# Editing a minibinder against a Bacillus subtilis Kazal-like domain-containing protein

The target was the Kazal-like domain-containing protein from Bacillus subtilis.

Target sequence: MKSIKKQCPYCFNTVRCNSSGIPYDNECHFCKAQVKDQKENVFLTENYNRSPLLRTHAVIDLQDAQKPVPELRKYHTLELMILLNYVRAERARIYSLWETFLKAKESSDIPGEFAKVLPQEIKKVQSDYFKWKSHMNVLENLLLERLGYIPERIDMEFIMNQLELMKSSSKDDPEIEKVLNSLTAIYC

Starting binder: MERFRRDDDRTEQEAEALVQLFWSYVRKYGVDEEEAEELLEEEIESVTNPRAKKAFQKLLDLLRQ

Predicted structure:
């Protein structure tokens, strides 16, 4: 009897399985990605084929980054990279808004009506900045656990290379196209 | 790519800041629709940022239905 080696779809480490191909554990030992659910659905790959989105979400948006860590751990590594890119962009946008409000506070070029609310808006945007920084830190630590490093730059070229690797190692998957379309909307 | 969008993003951020200040003022002081329309008309005439001018015009149109 010959069995095909089964691997974690995220890190490709071998996962120990019984004679029926079912993993003994629910998580990959190395990257902690879920490889079996409570209904014993198995999320492994064979012959080192990348299975990039077996448990992908239908839509990845910024608000997903606000989920608690146990829920974020269920995301595919590529989905975490996409989320980190979204959060980095939002944090940068909020920082620019914060700078704009600080300039307005010092210049007195704004209408008197707007000046009356500027102090509270500065506090709000400052609070929002630190909120998204915290979400960014969570995603960075999750990626550090999976990759061994935190990607410094997640641009379109980086993501497209990851998608090409997924396409070349797996069956055609319409969820890859949805991920690509989402990234295109952000970068274009 | 980022260089081209950085100047455009800054203009958009300034427009966003002005709109956010407008709504914050309206909400804090209970500004009625007529006063809000007058404020928007003044800002449309005086603001130089074309994205802010467009955003305020959209708001004014919404208030008038």
């Amino acid at each position: 009897m010959k069995s095909i080696k089964k691997q974690c779809p995220y890190c490709f480490n071998t996962v120990r399985c019984n004679s029926s191909g079912i993993p003994y554990d629910n998580e990959c030992h190395f990257c902690k990605a879920q490889v079996k659910d409570q209904k014993e659905n198995v999320f492994l790959t064979e012959n080192y084929n990348r299975s990039p989105l077996l448990r992908t979400h239908a839509v990845i948006d910024l608000q997903d980054a606000q989920k608690p860590v146990p829920e974020l751990r269920k995301y595919h590594t590529l989905e975490l990279m996409i989320l980190l890119n979204y959060v980095r962009a939002e944090r940068a946008r909020i920082y620019s808004l914060w700078e704009t409000f600080l300039k307005a506070k010092e210049s007195s070029d704004i209408p008197g009506e707007f000046a009356k609310v500027l102090p509270q808006e500065i506090k709000k945007v400052q609070s929002d900045y630190f909120k998204w920084k915290s979400h960014m830190n969570v995603l960075e630590n999750l990626l550090l656990e999976r990759l061994g490093y935190i990607p410094e730059r997640i641009d379109m070229e980086f993501i497209m290379n990851q998608l090409e690797l997924m396409k070349s190692s797996s069956k055609d998957d319409p969820e890859i196209e949805k991920v690509l379309n989402s990234l295109t909307a952000i970068y274009c | 790519m980022e260089r081209f969008r950085r100047d455009d993003d800054r203009t958009e951020q300034e427009a966003e800041a002005l709109v956010q200040l407008f709504w914050s003022y309206v909400r804090k002081y209970g500004v009625d629709e007529e006063e809000a329309e007058e404020l928007l008309e003044e800002e449309i005439e005086s603001v130089t940022n074309p994205r802010a001018k467009k955003a305020f015009q959209k708001l004014l149109d919404l208030l008038r239905q």

Every structure here was modelled, and every binding outcome was a prediction drawn from those models, not a measurement.

## Lysine 28 to phenylalanine

The first design changed lysine 28 to phenylalanine in the binder's first helix, where the lysine rested against target Val117. The prediction was a regression from the running best, at this point the starting binder. No reliable bound arrangement emerged, so the cause was unclear, though a rigid ring may have fitted less easily than a flexible, charged chain.

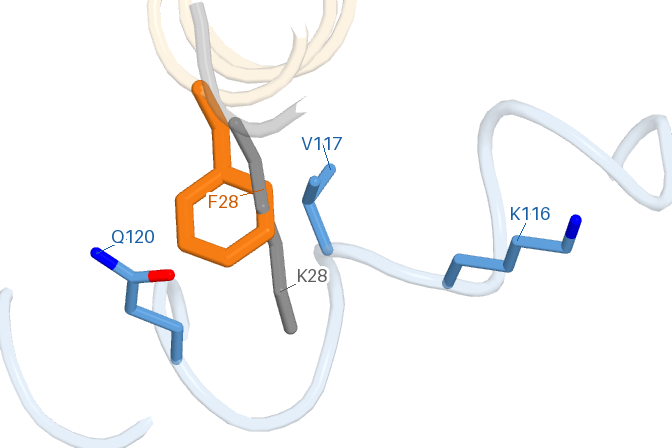
Lysine 28 to phenylalanine near target Lys116, Val117 and Gln120, with the old side chain gray, the new one orange and target residues blue. Throughout, dashed lines are the polar contacts of just the one model drawn; a bond that most other predictions lack is treated as absent in the text.

## Leucine 18 to threonine

Leucine 18 to threonine altered a first-helix residue that touched target Phe114. Put simply, the binder was predicted to stick far less tightly. Its placement was uncertain, but a shorter, more polar side chain probably covered the aromatic ring poorly.

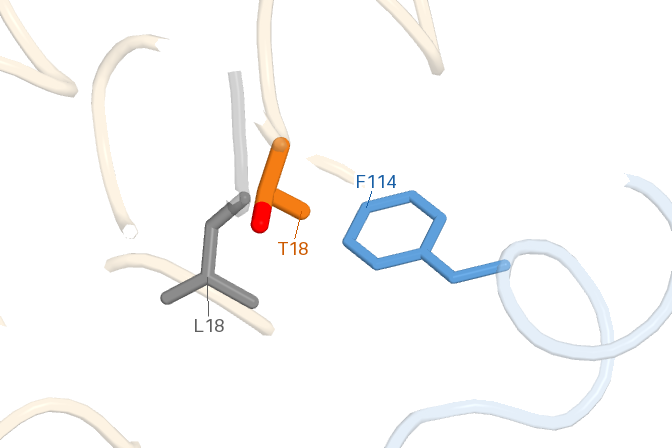
Leucine 18 to threonine beside target Phe114.

## Leucine 39 to alanine

In the second helix, leucine 39 to alanine trimmed a side chain lying against target Glu113. With alanine in place, computed binding was weaker than for the running best. The model gave no dependable contacts, although a lone methyl group plausibly left a gap where leucine had been.

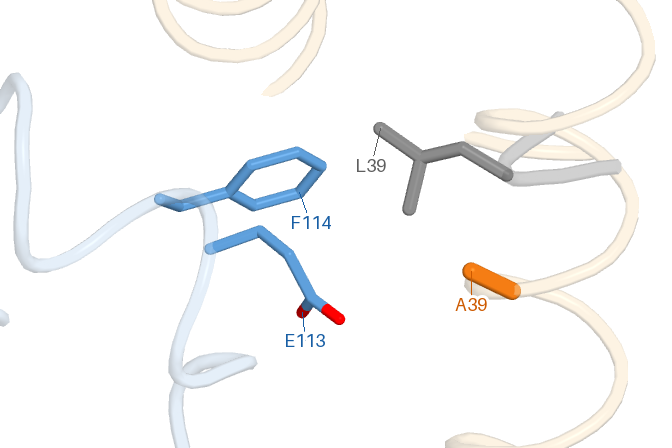
Leucine 39 to alanine near target Glu113 and Phe114.

## Phenylalanine 22 to threonine

Phenylalanine 22 to threonine replaced a first-helix ring that met target Phe114. Taking on this edit brought a large predicted loss of binding. The complex could not be modelled with confidence. Losing ring-to-ring packing was a likely cause, and the binder's own core may also have suffered.

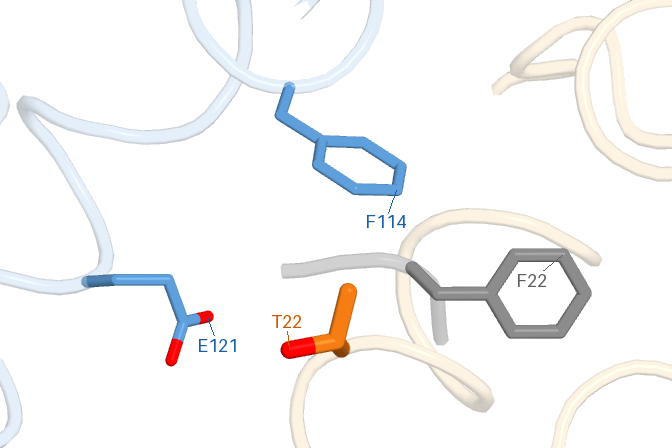
Phenylalanine 22 to threonine with target Phe114 and Glu121.

## Glutamine 13 to histidine

Glutamine 13 to histidine changed a first-helix residue that leaned on target Ser96. The computed result was essentially no change from the running best, so the starting binder stayed. Histidine kept the same contact, apparently serving about as well as glutamine. Elsewhere, binder Arg27 came near the similarly charged target Lys124.

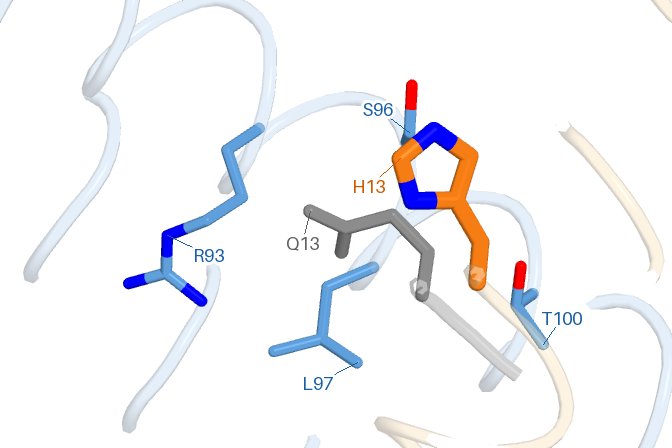
Glutamine 13 to histidine among target Arg93, Ser96, Leu97 and Thr100.

## Glutamine 13 to arginine and threonine 48 to lysine

This design paired glutamine 13 to arginine, at the contact with target Ser96, with threonine 48 to lysine, at a loop position with no lasting target contact. Together they were predicted to make the binder stick more tightly, and both were carried forward.

Arg13 lay against target Arg93 as well as Ser96, while Lys48 found no steady partner. Binder Glu14 also gained contact with target Thr100, and binder Glu16 with target Leu97. Arginine's long chain may have added enough packing to offset the nearby positive charge, but neither edit was tested alone.

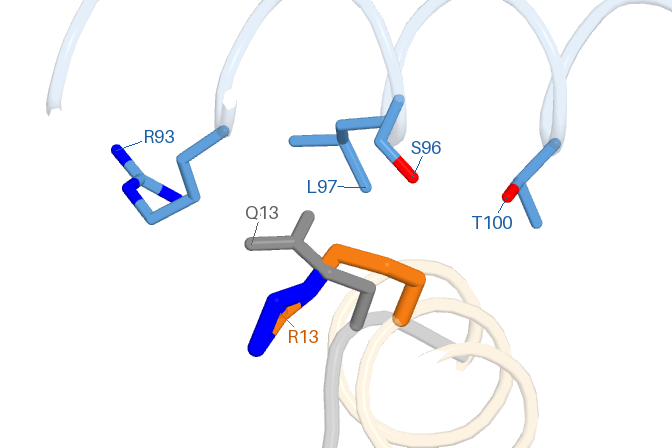
Glutamine 13 to arginine among target Arg93, Ser96, Leu97 and Thr100.

## Phenylalanine 22 to tyrosine and lysine 28 to arginine

Phenylalanine 22 to tyrosine added a hydroxyl to the ring touching target Phe114. Lysine 28 to arginine changed a residue that met target Val117 and by now hydrogen-bonded to Gln120. With both in place, modelled binding was far weaker than for the running best. No trustworthy structure resulted. Burying a hydroxyl may have been costly, but the arginine could also have been responsible.

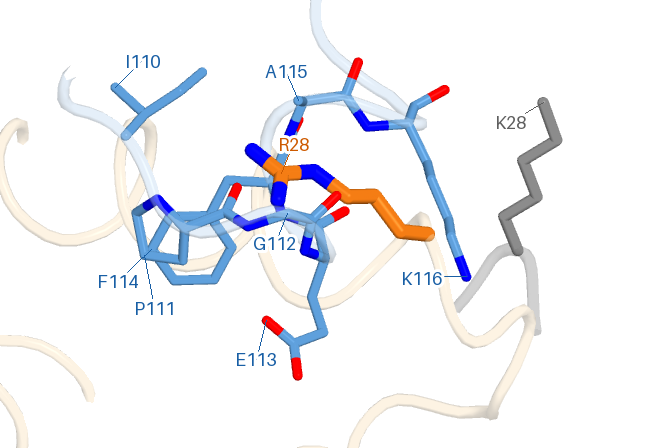
Lysine 28 to arginine, shown with the target stretch from Ile110 to Lys116.

## Glutamate 42 to arginine

Glutamate 42 to arginine reversed a negative charge on the second helix that sat close to target Glu113. The result was a predicted improvement in binding, and this design became the running best. Arg42 formed a salt bridge with Glu113, so the gain likely came from turning a repulsion into an attraction.

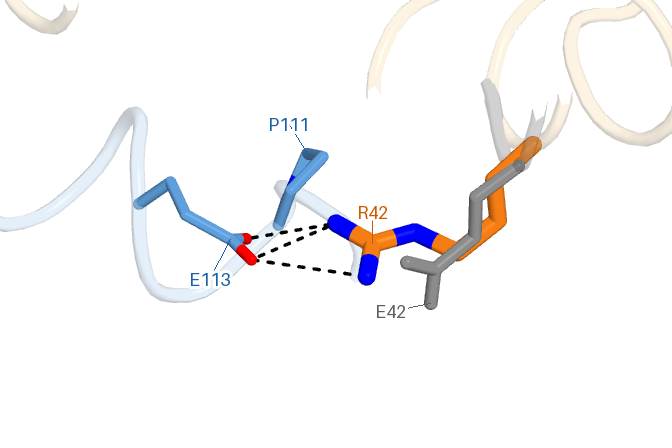
Glutamate 42 to arginine near target Pro111 and Glu113.

## Alanine 17 to methionine

Alanine 17 to methionine lengthened a small first-helix residue that touched target Phe101. It registered as a computed improvement on the running best and was kept. Met17 held on to Phe101 and also reached target Thr100 and Ala104. Its flexible, nonpolar chain seemed to fill space that alanine had left empty.

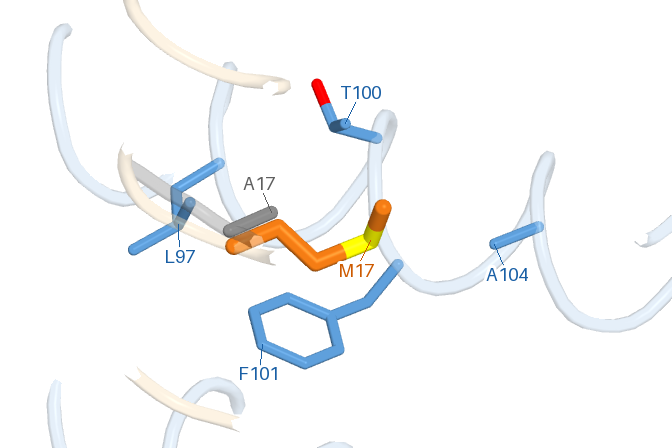
Alanine 17 to methionine with target Leu97, Thr100, Phe101 and Ala104.

## Arginine 13 to isoleucine and lysine 28 to tyrosine

Arginine 13 to isoleucine replaced a chain that now ran along target Arg93, Ser96, Leu97 and Thr100, despite sharing Arg93's charge. Alongside it, lysine 28 to tyrosine replaced the partner of target Val117 and Gln120. In short, this binder was expected to hold far less tightly. It could not be placed reliably, and the edits could not be separated, though the earlier phenylalanine suggested that rings suited position 28 poorly.

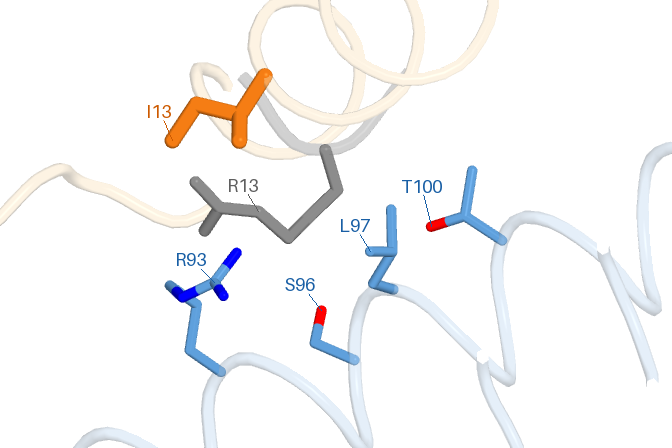
Arginine 13 to isoleucine among target Arg93, Ser96, Leu97 and Thr100.

## Glutamate 14 to proline and phenylalanine 56 to glycine

Glutamate 14 to proline changed a first-helix residue that only grazed target Thr100, while phenylalanine 56 to glycine removed a third-helix ring touching target Phe114. With the pair in place, predicted binding was much weaker than for the running best. The bound arrangement was unresolved, and either edit could have done the damage: proline interrupts a helix's backbone hydrogen bonds, and glycine both loosens a helix and leaves a cavity.

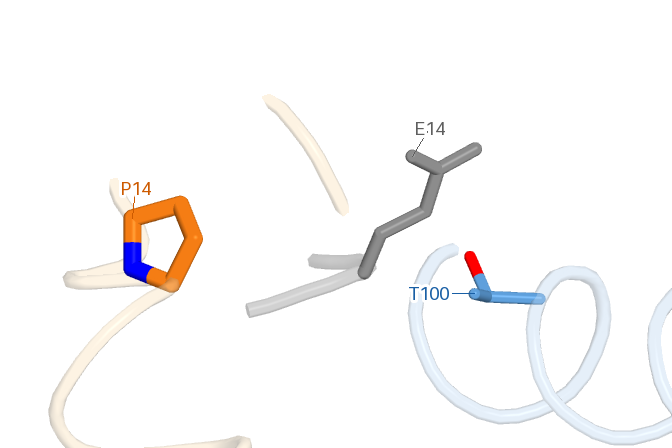
Glutamate 14 to proline beside target Thr100.

## Arginine 13 to tryptophan

Arginine 13 to tryptophan, made alone, revisited the residue spanning target Arg93, Ser96, Leu97 and Thr100. The swap led to a modelled loss of binding. Tryptophan lost Leu97 but kept the other partners, and binder Glu43 came close to the likewise negative target Glu113. Removing the repulsion with Arg93 was evidently not enough, perhaps because a stiff ring followed the target helix less well than arginine.

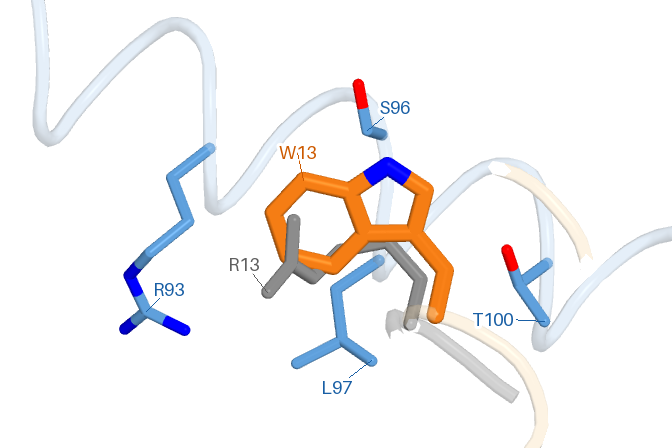
Arginine 13 to tryptophan among target Arg93, Ser96, Leu97 and Thr100.

## Methionine 17 to histidine

Methionine 17 to histidine altered the side chain nestled against target Thr100, Phe101 and Ala104. The prediction was a steep regression from the running best. There was no convincing complex to inspect, but since this site accepted alanine and preferred methionine, a polar, rigid ring was probably a poor match for its largely nonpolar surface.

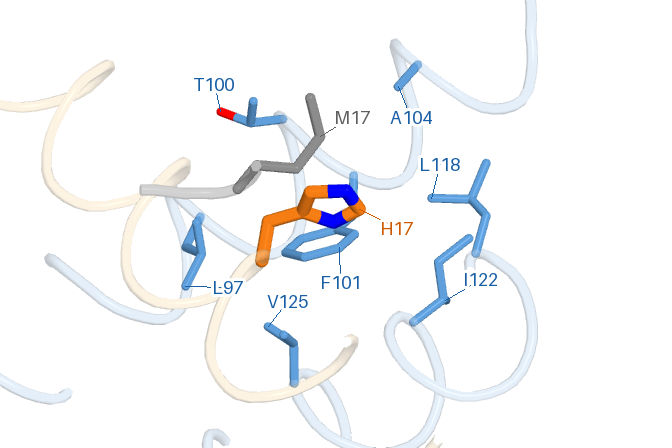
Methionine 17 to histidine with target residues including Leu97, Thr100, Phe101, Ala104 and Leu118.

## Glutamate 43 to aspartate

Glutamate 43 to aspartate shortened a second-helix residue that lay against target Pro111 and Phe114. Put plainly, the binder was predicted to grip far less tightly. Asp43 merely brushed target Glu113, and binder Leu18 lost its contact with Phe114. Because the charge was unchanged, glutamate's extra reach, or its greater preference for helices, likely mattered.

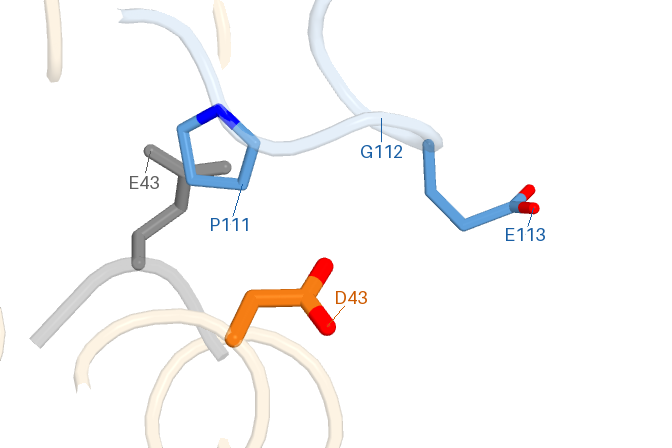
Glutamate 43 to aspartate near target Pro111, Gly112 and Glu113.

## Glutamine 20 to arginine

Glutamine 20 to arginine changed a first-helix residue that touched target Phe101 and hydrogen-bonded to Glu121. With arginine there, computed binding was about the same as for the running best, and the edit was not kept. Arg20 made a salt bridge with Glu121 and rested on target Leu97 instead of Phe101, apparently an even trade.

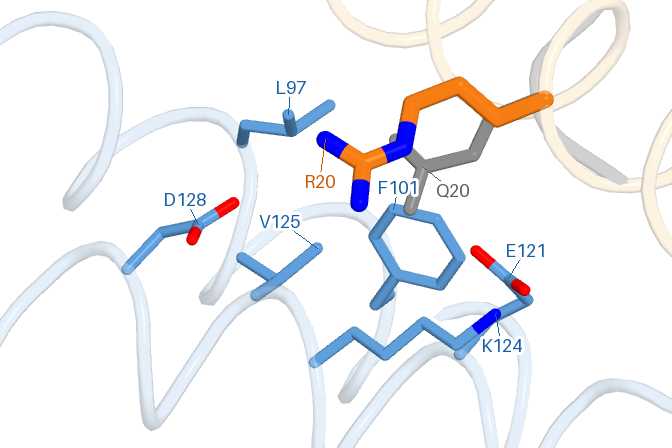
Glutamine 20 to arginine with target residues including Leu97, Phe101, Glu121 and Lys124.

## Glutamate 16 to phenylalanine

Glutamate 16 to phenylalanine replaced a first-helix residue that formed a salt bridge with target Arg93 and touched Leu97. The outcome was a large loss of predicted binding. Phe16 still met Leu97, but the salt bridge was gone, and binder Arg13 lost contact with both Arg93 and Leu97. The glutamate may have helped the two arginines sit together by balancing their charges.

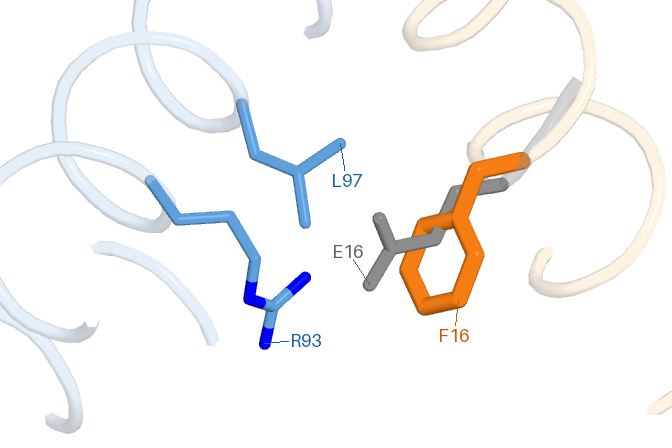
Glutamate 16 to phenylalanine beside target Arg93 and Leu97.

## The final design and what the predictions favored

The overall best design carried glutamine 13 to arginine, alanine 17 to methionine, glutamate 42 to arginine and threonine 48 to lysine. Its predicted binding was far better than the starting binder's, and its interface was modelled with confidence.

Final binder: MERFRRDDDRTEREAEMLVQLFWSYVRKYGVDEEEAEELLEREIESVKNPRAKKAFQKLLDLLRQ

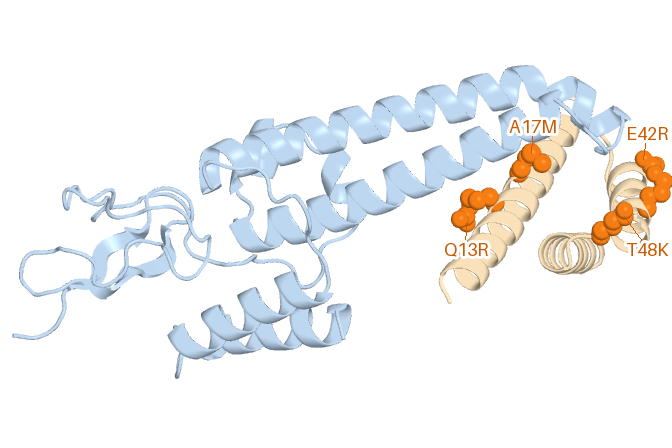
The whole final complex, with the target pale blue, the binder pale orange and side chains that differ from the start as orange spheres.

The predictions favored close, nonpolar packing around two target rings. Target Phe114 was surrounded by binder Leu18, Phe22, Leu39, Phe56 and the chain of Glu43. Target Phe101 was met by binder Met17, Gln20 and Leu21, with methionine the best residue tried at 17 and arginine an equal alternative at 20. Binder Leu21, Ser24 and Tyr25 also lined the target helix around Val117, but were never edited.

Around that core, the predictions favored complementary charges: glutamate at binder position 16 for target Arg93, and arginine at 42 for target Glu113. Long, flexible side chains fared best at 13 and 28, as arginine and lysine respectively, while any contribution from Lys48 remained unknown.

The predictions argued against shortening the side chains around target Phe114, even from glutamate to aspartate. They also disfavored a polar ring at binder position 17, and aromatic replacements for binder Arg13, Glu16 or Lys28.